Designing a minibinder against the resolvase RusA

The target was a prophage-encoded RusA from Deinococcus, an endonuclease that resolves the four-way DNA structures called Holliday junctions. The site lay mostly across its beta strands, where aromatic side chains sit among polar and charged neighbors.

Target sequence: MLSLWIPGEALSLNNAYFNRRGGGRTLTPEGRAFKAHVKHLVLQERPALPARGRLALTLQFHGHWETKAGEPRRRDLSNAVKLLEDALFDALGMDDCRVRALSVTATQSDTPGMFVRLETI

Starting binder, 74 residues: SELVERVKTMNLQQAKQQAGDLIFDVVSKKIEPDEGIAVGEALLKRLRSFPDSPLVRMLLTVANVSIARAKRQQ

Folding the sequences together gives this model.
Amino acid sequence: MLSLWIPGEALSLNNAYFNRRGGGRTLTPEGRAFKAHVKHLVLQERPALPARGRLALTLQFHGHWETKAGEPRRRDLSNAVKLLEDALFDALGMDDCRVRALSVTATQSDTPGMFVRLETI
Amino acid sequence: SELVERVKTMNLQQAKQQAGDLIFDVVSKKIEPDEGIAVGEALLKRLRSFPDSPLVRMLLTVANVSIARAKRQQ
């Protein structure tokens, strides 16, 4: 099982890459820093997960998800999920197609961070 | 509460599991705010009894975030 708190604000996929002329995409400096940050924490945790089988992934995005008036901010949660999932499975050296259950929440918090749990089904 | 009492004798792996369950239950509103605060405080006390480590520091953060979130729900 992996259980991890990643300090900092979520990064959107749209801010992590830019398109190259001639096709493909390139990591922005922010995207590179985010993936390195996630990788460092995953490797420090030393997770023990099986090489095969189904996985359940839980993601909570803590931070500035609401306006001062308490309304949802215009932040794309799905793009934050895509980037965090990409960074996680890249760091683990694992295929994300193994994810068969996904739970995602964005919540207002004064302590920005991402809670990640990955476990066998 | 029964859960608060159980936390007092958890080993580090049990405390890790409980911290993850707590932040999930608090965020999902599956635990009463007062109970979430009580469990979170018990976790902080229990975690401080372990040798300092990156894992213990991470779990202290999770417990503190859980308490802060539960207080907002009151």

All structures and outcomes here were predicted rather than measured, so real binding may differ.

The binder met the site with its second and fourth helices. From helix 2, Ile23 lay against the target's Trp5, His62 and Phe115, Phe24 against Thr58, and Val27 against Gln60 and Thr105. Binder Lys16 and Asp21 formed salt bridges with target Glu45 and Arg117, respectively. From helix 4, Met58, Thr61, Val62 and Val65 gathered around target Trp5, while Arg69 hydrogen-bonded to target Thr107.

A script made each design by changing the best one so far, which I call the reference. Initially, that was the starting binder.

The complex with the binder bearing Ile23→Pro and Val65→Ile was predicted to be far looser than with the reference. Both original residues touched target Trp5, and the new design could not be placed reliably. Proline lacks the backbone hydrogen that a helix needs, so disruption of helix 2 is a plausible cause, though the changes were not separated.

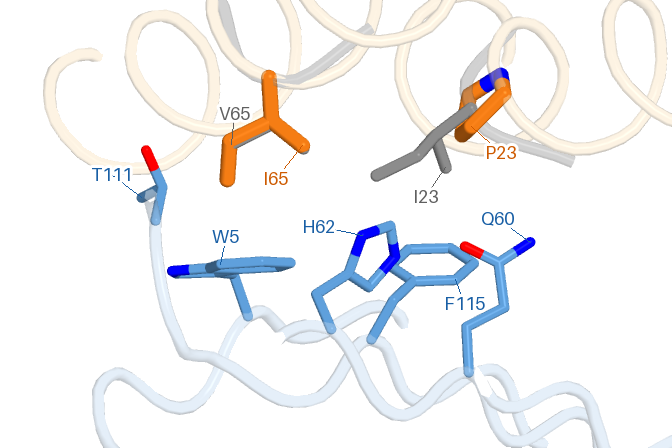
Ile23→Pro and Val65→Ile laid onto the earlier pose, with old side chains gray, new ones orange, and target Trp5, Gln60, His62, Thr111 and Phe115 blue. In every panel, a dashed line is a polar contact in that particular model; a bond that most other predictions lack is treated as absent in the text.

If I had to sum up the prediction for Phe24→Leu with Met58→Phe in a word, it would be worse. Leu24 kept target Thr58 and added Gln60 and Phe115, while Phe58 reached target Leu4 as well as Trp5. However, binder Ile23 lost its hold on Trp5, which may have mattered more than the additions.

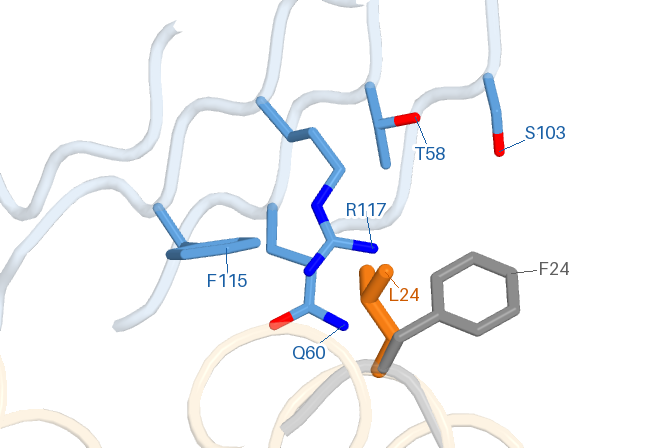
Phe24→Leu beside target Thr58, Gln60 and Phe115.

With Gln17→Asn and Asp21→Thr in helix 2, the binder was expected to hold the target more loosely. Position 17 only grazed the target before and after. Asp21 had paired with target Arg117, which the uncharged threonine merely brushed, so the missing salt bridge is the likeliest explanation.

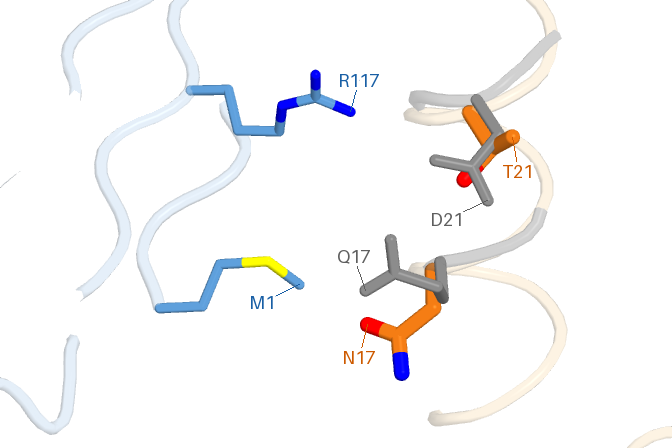
Gln17→Asn and Asp21→Thr near target Met1 and Arg117.

For Val65→Ile with Arg69→Ile, the modelled interface bound worse. Ile65 touched target Trp5 and Thr111 as valine had, but the nonpolar Ile69 could not replace arginine's hydrogen bond to target Thr107. Binder Ile23 also slipped off Trp5, and either loss could have contributed.

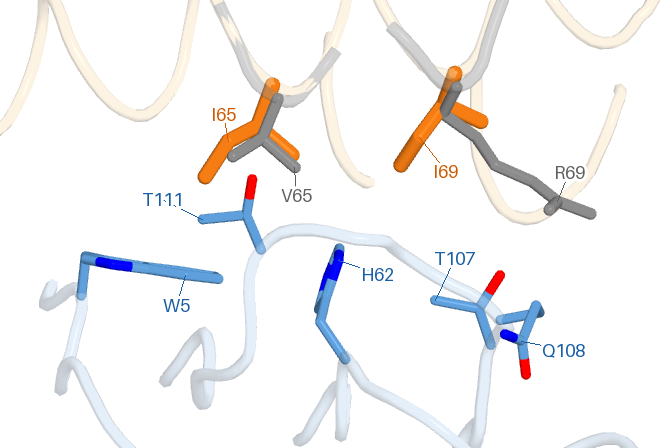
Val65→Ile and Arg69→Ile with target Trp5, His62, Thr107 and Thr111.

The complex carrying Asp21→Val and Val62→Thr was computed to be much looser than the reference, and no dependable arrangement emerged. One change removed the charge that paired with target Arg117, and the other put a hydroxyl where valine had met target Trp5. Both seem poor matches for those partners.

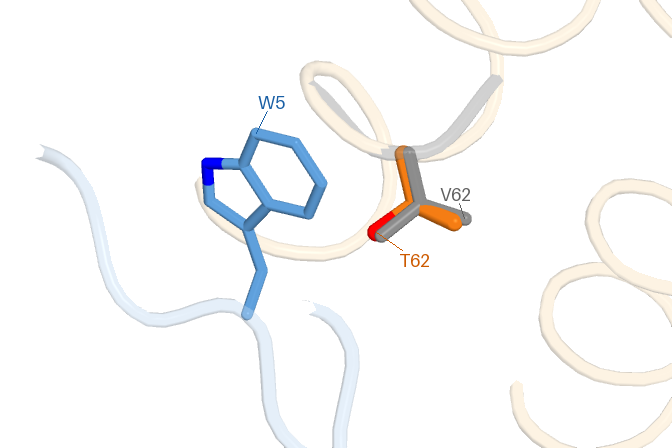
Val62→Thr laid onto the earlier pose beside target Trp5.

In short, the prediction for Phe24→Tyr with Leu55→Ser was far worse. The binder moved to a different pose, in which position 24 had left target Thr58 without finding a stable partner. Leu55 had made no lasting contact, whereas Ser55 skimmed target Leu11, Asn15 and Glu30. Losing a leucine from helix 4 may have unsettled the binder itself.

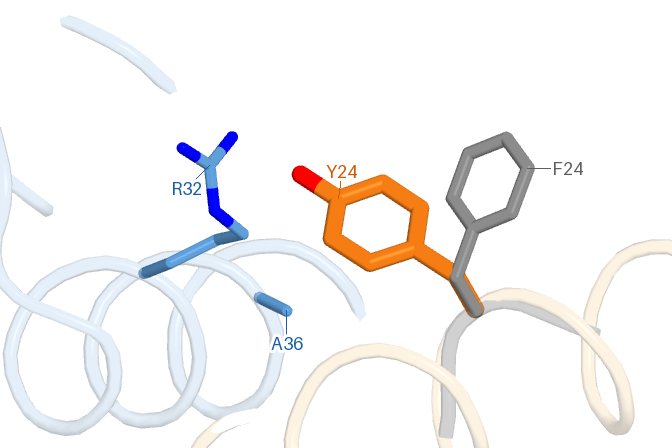
Phe24→Tyr near target Arg32 and Ala36, with the old binder laid onto the new pose.

Once Ile23→Leu and Arg72→Phe were introduced, the binder was predicted to bind far more loosely. Leu23 retained target Trp5 and Phe115 but not His62, and Phe72 lost arginine's faint touch on target Gln108. Binder Arg69 rested against Thr107 without its hydrogen bond. Leucine and isoleucine differ only in branching, so shape may matter at position 23, although that change was not tested alone.

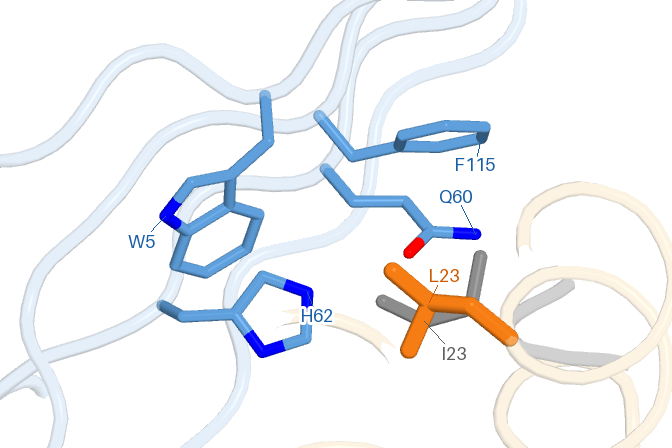
Ile23→Leu among target Trp5, Gln60, His62 and Phe115.

For Ala15→Leu with Ser28→Gln, the interface was predicted to bind better. Ser28 had no consistent partner, but the longer glutamine reached from helix 2 to hydrogen-bond with target Thr105. Position 15 stayed out of the interface, so any effect there was presumably indirect. Binder Lys16 and Gln17 also settled against target Ser3 and Met1, respectively, while Val62 lost contact with Trp5. Both changes were carried forward in the new reference.

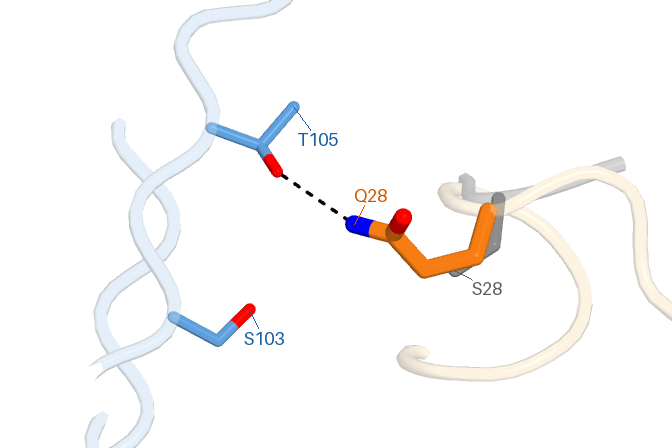
Ser28→Gln beside target Ser103 and Thr105.

The complex bearing Lys16→Asn and Gln28→Glu was expected to be far looser than this reference. Asn16 touched target Met1 and hydrogen-bonded to Ser3, but gave up the salt bridge with Glu45. Glu28, which lacks glutamine's amide donor, lost the bond to target Thr105. The new contacts apparently could not make up for these losses.

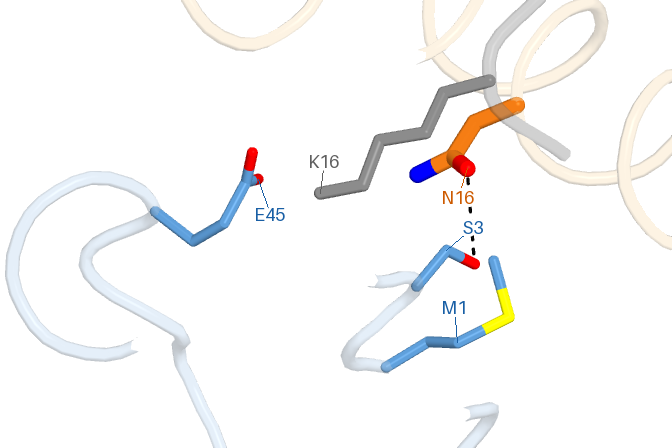
Lys16→Asn with target Met1, Ser3 and Glu45.

My summary of the computed result for Phe24→Leu with Val65→Arg would be much worse. The binder found no convincing placement. Val65 had fitted against target Trp5, His62 and Thr111, where a long, charged arginine was probably hard to accommodate. Leu24, replacing the ring on target Thr58, had also appeared in an earlier losing design.

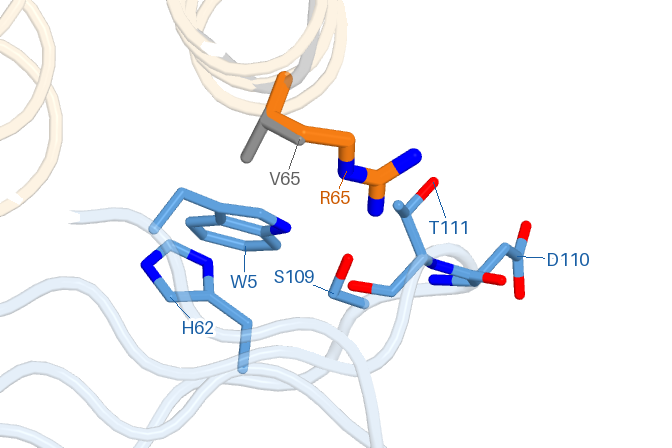
Val65→Arg laid onto the earlier pose near target Trp5, His62 and Thr111.

With Lys16→His and Phe24→Tyr, the modelled binder held the target far more loosely, and its position was too uncertain to read contacts from. Histidine is shorter than lysine and mostly neutral, making it an unlikely substitute opposite target Glu45. Tyrosine's extra hydroxyl may also have fitted poorly near target Thr58.

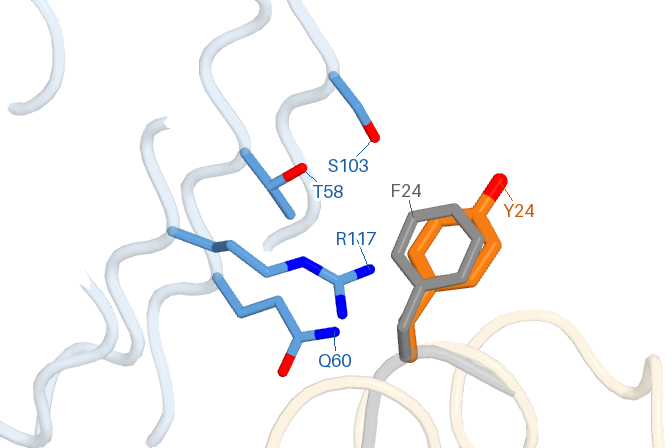
Phe24→Tyr laid onto the earlier pose near target Thr58, Gln60, Ser103 and Arg117.

For Gly20→Ala, the computed interface bound better. Glycine had scarcely reached target Phe115, whereas alanine's methyl group sat against it. Binder Phe24 gained target Phe115 and Arg117, and Val62 regained Trp5, although Gln28's bond to Thr105 and the packing on target Ser3 and Met1 disappeared. This lone change earned the credit, probably by filling a gap and steadying helix 2, and the design became the reference.

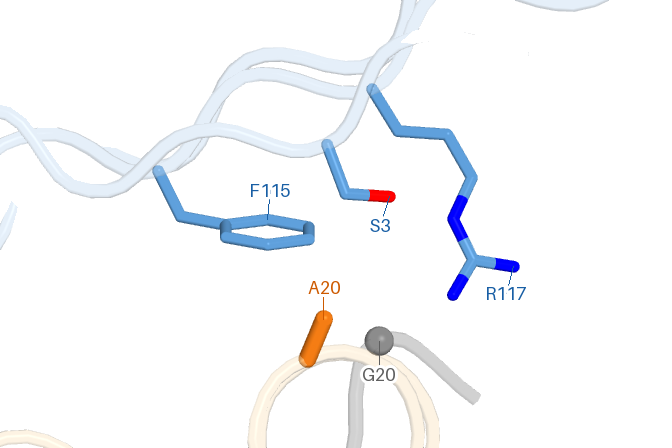
Gly20→Ala beside target Ser3, Phe115 and Arg117.

The complex with Ala20→Tyr and Lys30→Arg was predicted to be tighter than with the reference. Tyr20 kept target Phe115 and extended to Ser3 and Leu4, suggesting that there was more strand surface to cover than a methyl could reach. Position 30, in a binder loop, had no persistent contact before or after, so tyrosine is the likelier contributor. Both changes passed into the reference.

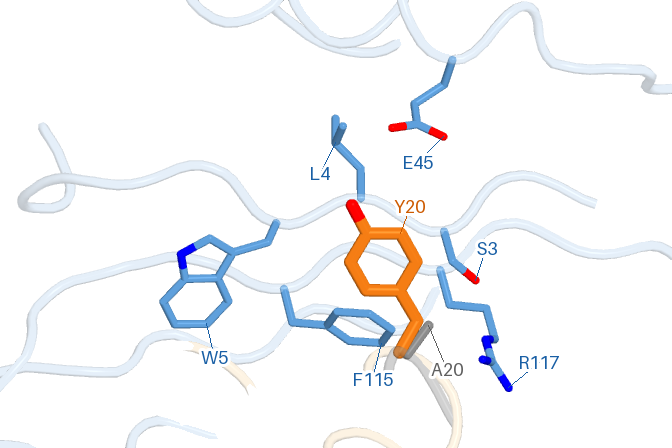
Ala20→Tyr with target Ser3, Leu4, Trp5 and Phe115.

Put briefly, the prediction for Lys16→Arg with Val65→Pro was far worse. Arg16 preserved the salt bridge to target Glu45. Pro65, however, lost target Trp5 and only skimmed His62 and Thr111, while binder Arg72 came away from target Gln108. That pattern would fit a proline distorting helix 4.

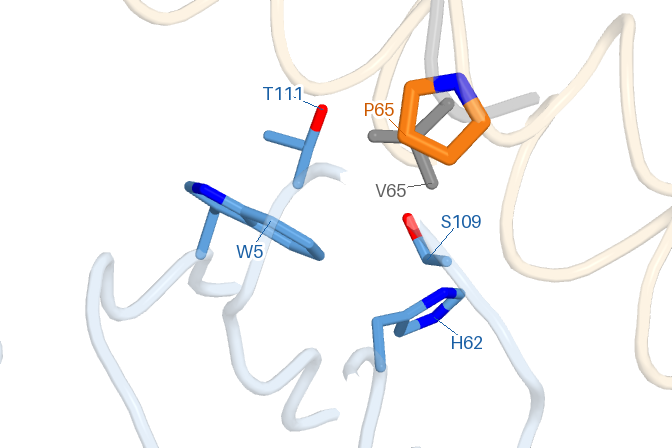
Val65→Pro near target Trp5, His62, Ser109 and Thr111.

Given Lys16→Asn and Gln17→Trp, the binder was expected to bind more loosely. The salt bridge to target Glu45 vanished, as did position 17's light touch on target Met1 and Arg117. Neither new side chain found a regular partner. Binder Tyr20 gained target Trp5, but that seemingly did not repay the lost charge pair.

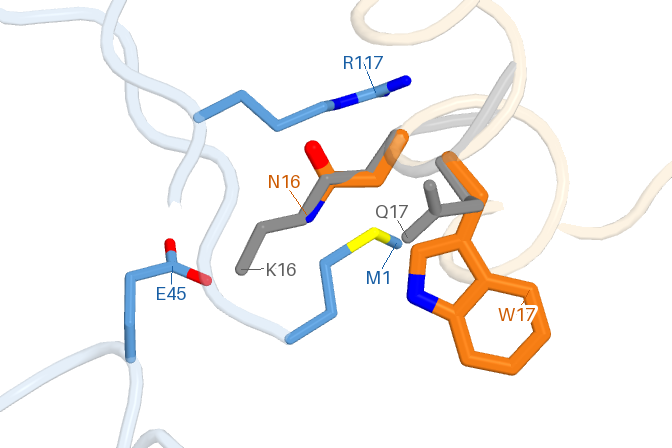
Lys16→Asn and Gln17→Trp with target Met1, Glu45 and Arg117.

For Tyr20→Gly with Arg69→Glu, the predicted interface bound worse. Glycine gave up the ring's close fit against target Ser3, Leu4 and Phe115. Glu69 still hydrogen-bonded to target Thr107 but no longer packed against it, and binder Arg72 lost target Gln108. The result agreed with position 20 benefiting from a side chain, though the charge reversal may have contributed.

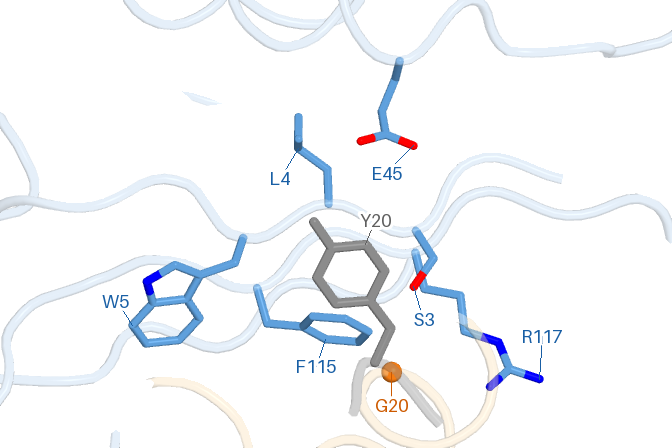
Tyr20→Gly beside target Ser3, Leu4 and Phe115.

The complex bearing Val62→Lys and Arg69→Tyr was computed to be far looser than the reference, with no trustworthy pose. Lysine brought a charge to a nonpolar contact with target Trp5, and tyrosine put a rigid ring where flexible arginine had bonded to target Thr107. Either could have dislodged helix 4.

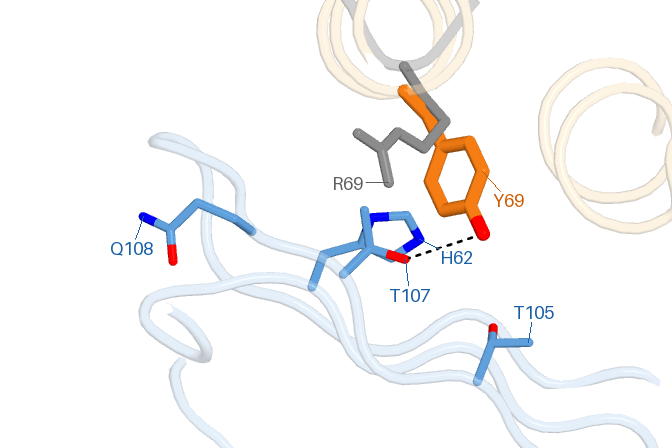
Arg69→Tyr laid onto the earlier pose near target His62, Thr105, Thr107 and Gln108.

I would sum up the prediction for Val27→Thr with Met58→Phe as much worse. Thr27 kept valine's partners, hydrogen-bonded to target Gln60 and added His62, while Phe58 extended beyond target Trp5 to Pro7 and Leu41. Binder Ile23 lost a backbone hydrogen bond with Gln60. These contacts do not readily explain so large a drop.

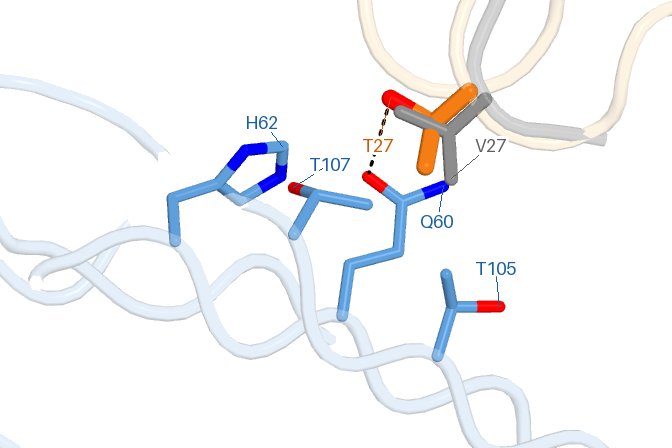
Val27→Thr among target Gln60, His62, Thr105 and Thr107.

The best design overall combined Ala15→Leu, Gly20→Tyr, Ser28→Gln and Lys30→Arg. It was predicted to be far better than the starting binder, with a confidently modelled interface.

Its sequence: SELVERVKTMNLQQLKQQAYDLIFDVVQKRIEPDEGIAVGEALLKRLRSFPDSPLVRMLLTVANVSIARAKRQQ

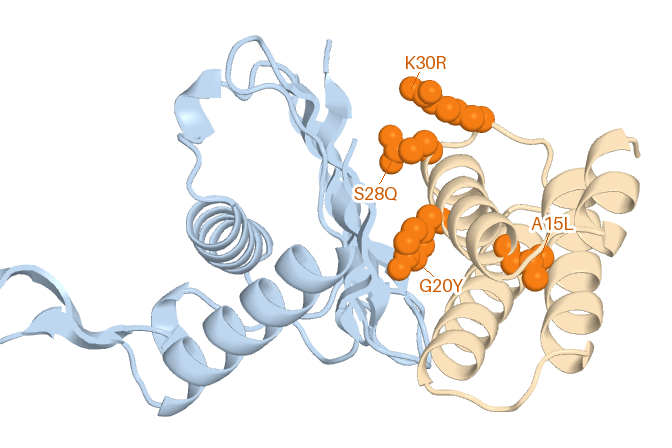
The whole final complex, with the target pale blue, the binder pale orange and side chains that differ from the start as orange spheres.

The predictions favor a binder that covers the target's Trp5, His62 and Phe115 with closely fitting, mostly nonpolar side chains. In the best design, binder Ile23 spanned this patch, Phe24 and Val27 covered the adjoining strand surface, and Met58, Thr61, Val62 and Val65 surrounded Trp5. Binder position 20 offered room to grow: alanine improved on glycine, and the design with tyrosine did better again.

Around that center, the predictions favor complementary charges and long polar side chains. That means a positive residue at binder position 16 for target Glu45 and a negative one at 21 for target Arg117. In the best design, binder Gln28 hydrogen-bonded to target Ser103, Arg69 bonded to target Thr107, and Arg72 formed a salt bridge with target Glu66.

The warnings are less certain because they came from paired changes. Still, the predictions argue against prolines in the contacting helices, breaking the salt bridges at 16 and 21, polar or charged replacements at 62 and 65, and phenylalanine at 58. Even conservative swaps at 23, 24 and 27 appeared only in losing designs, so the favored approach is to preserve that fit and fill the unused space beside it.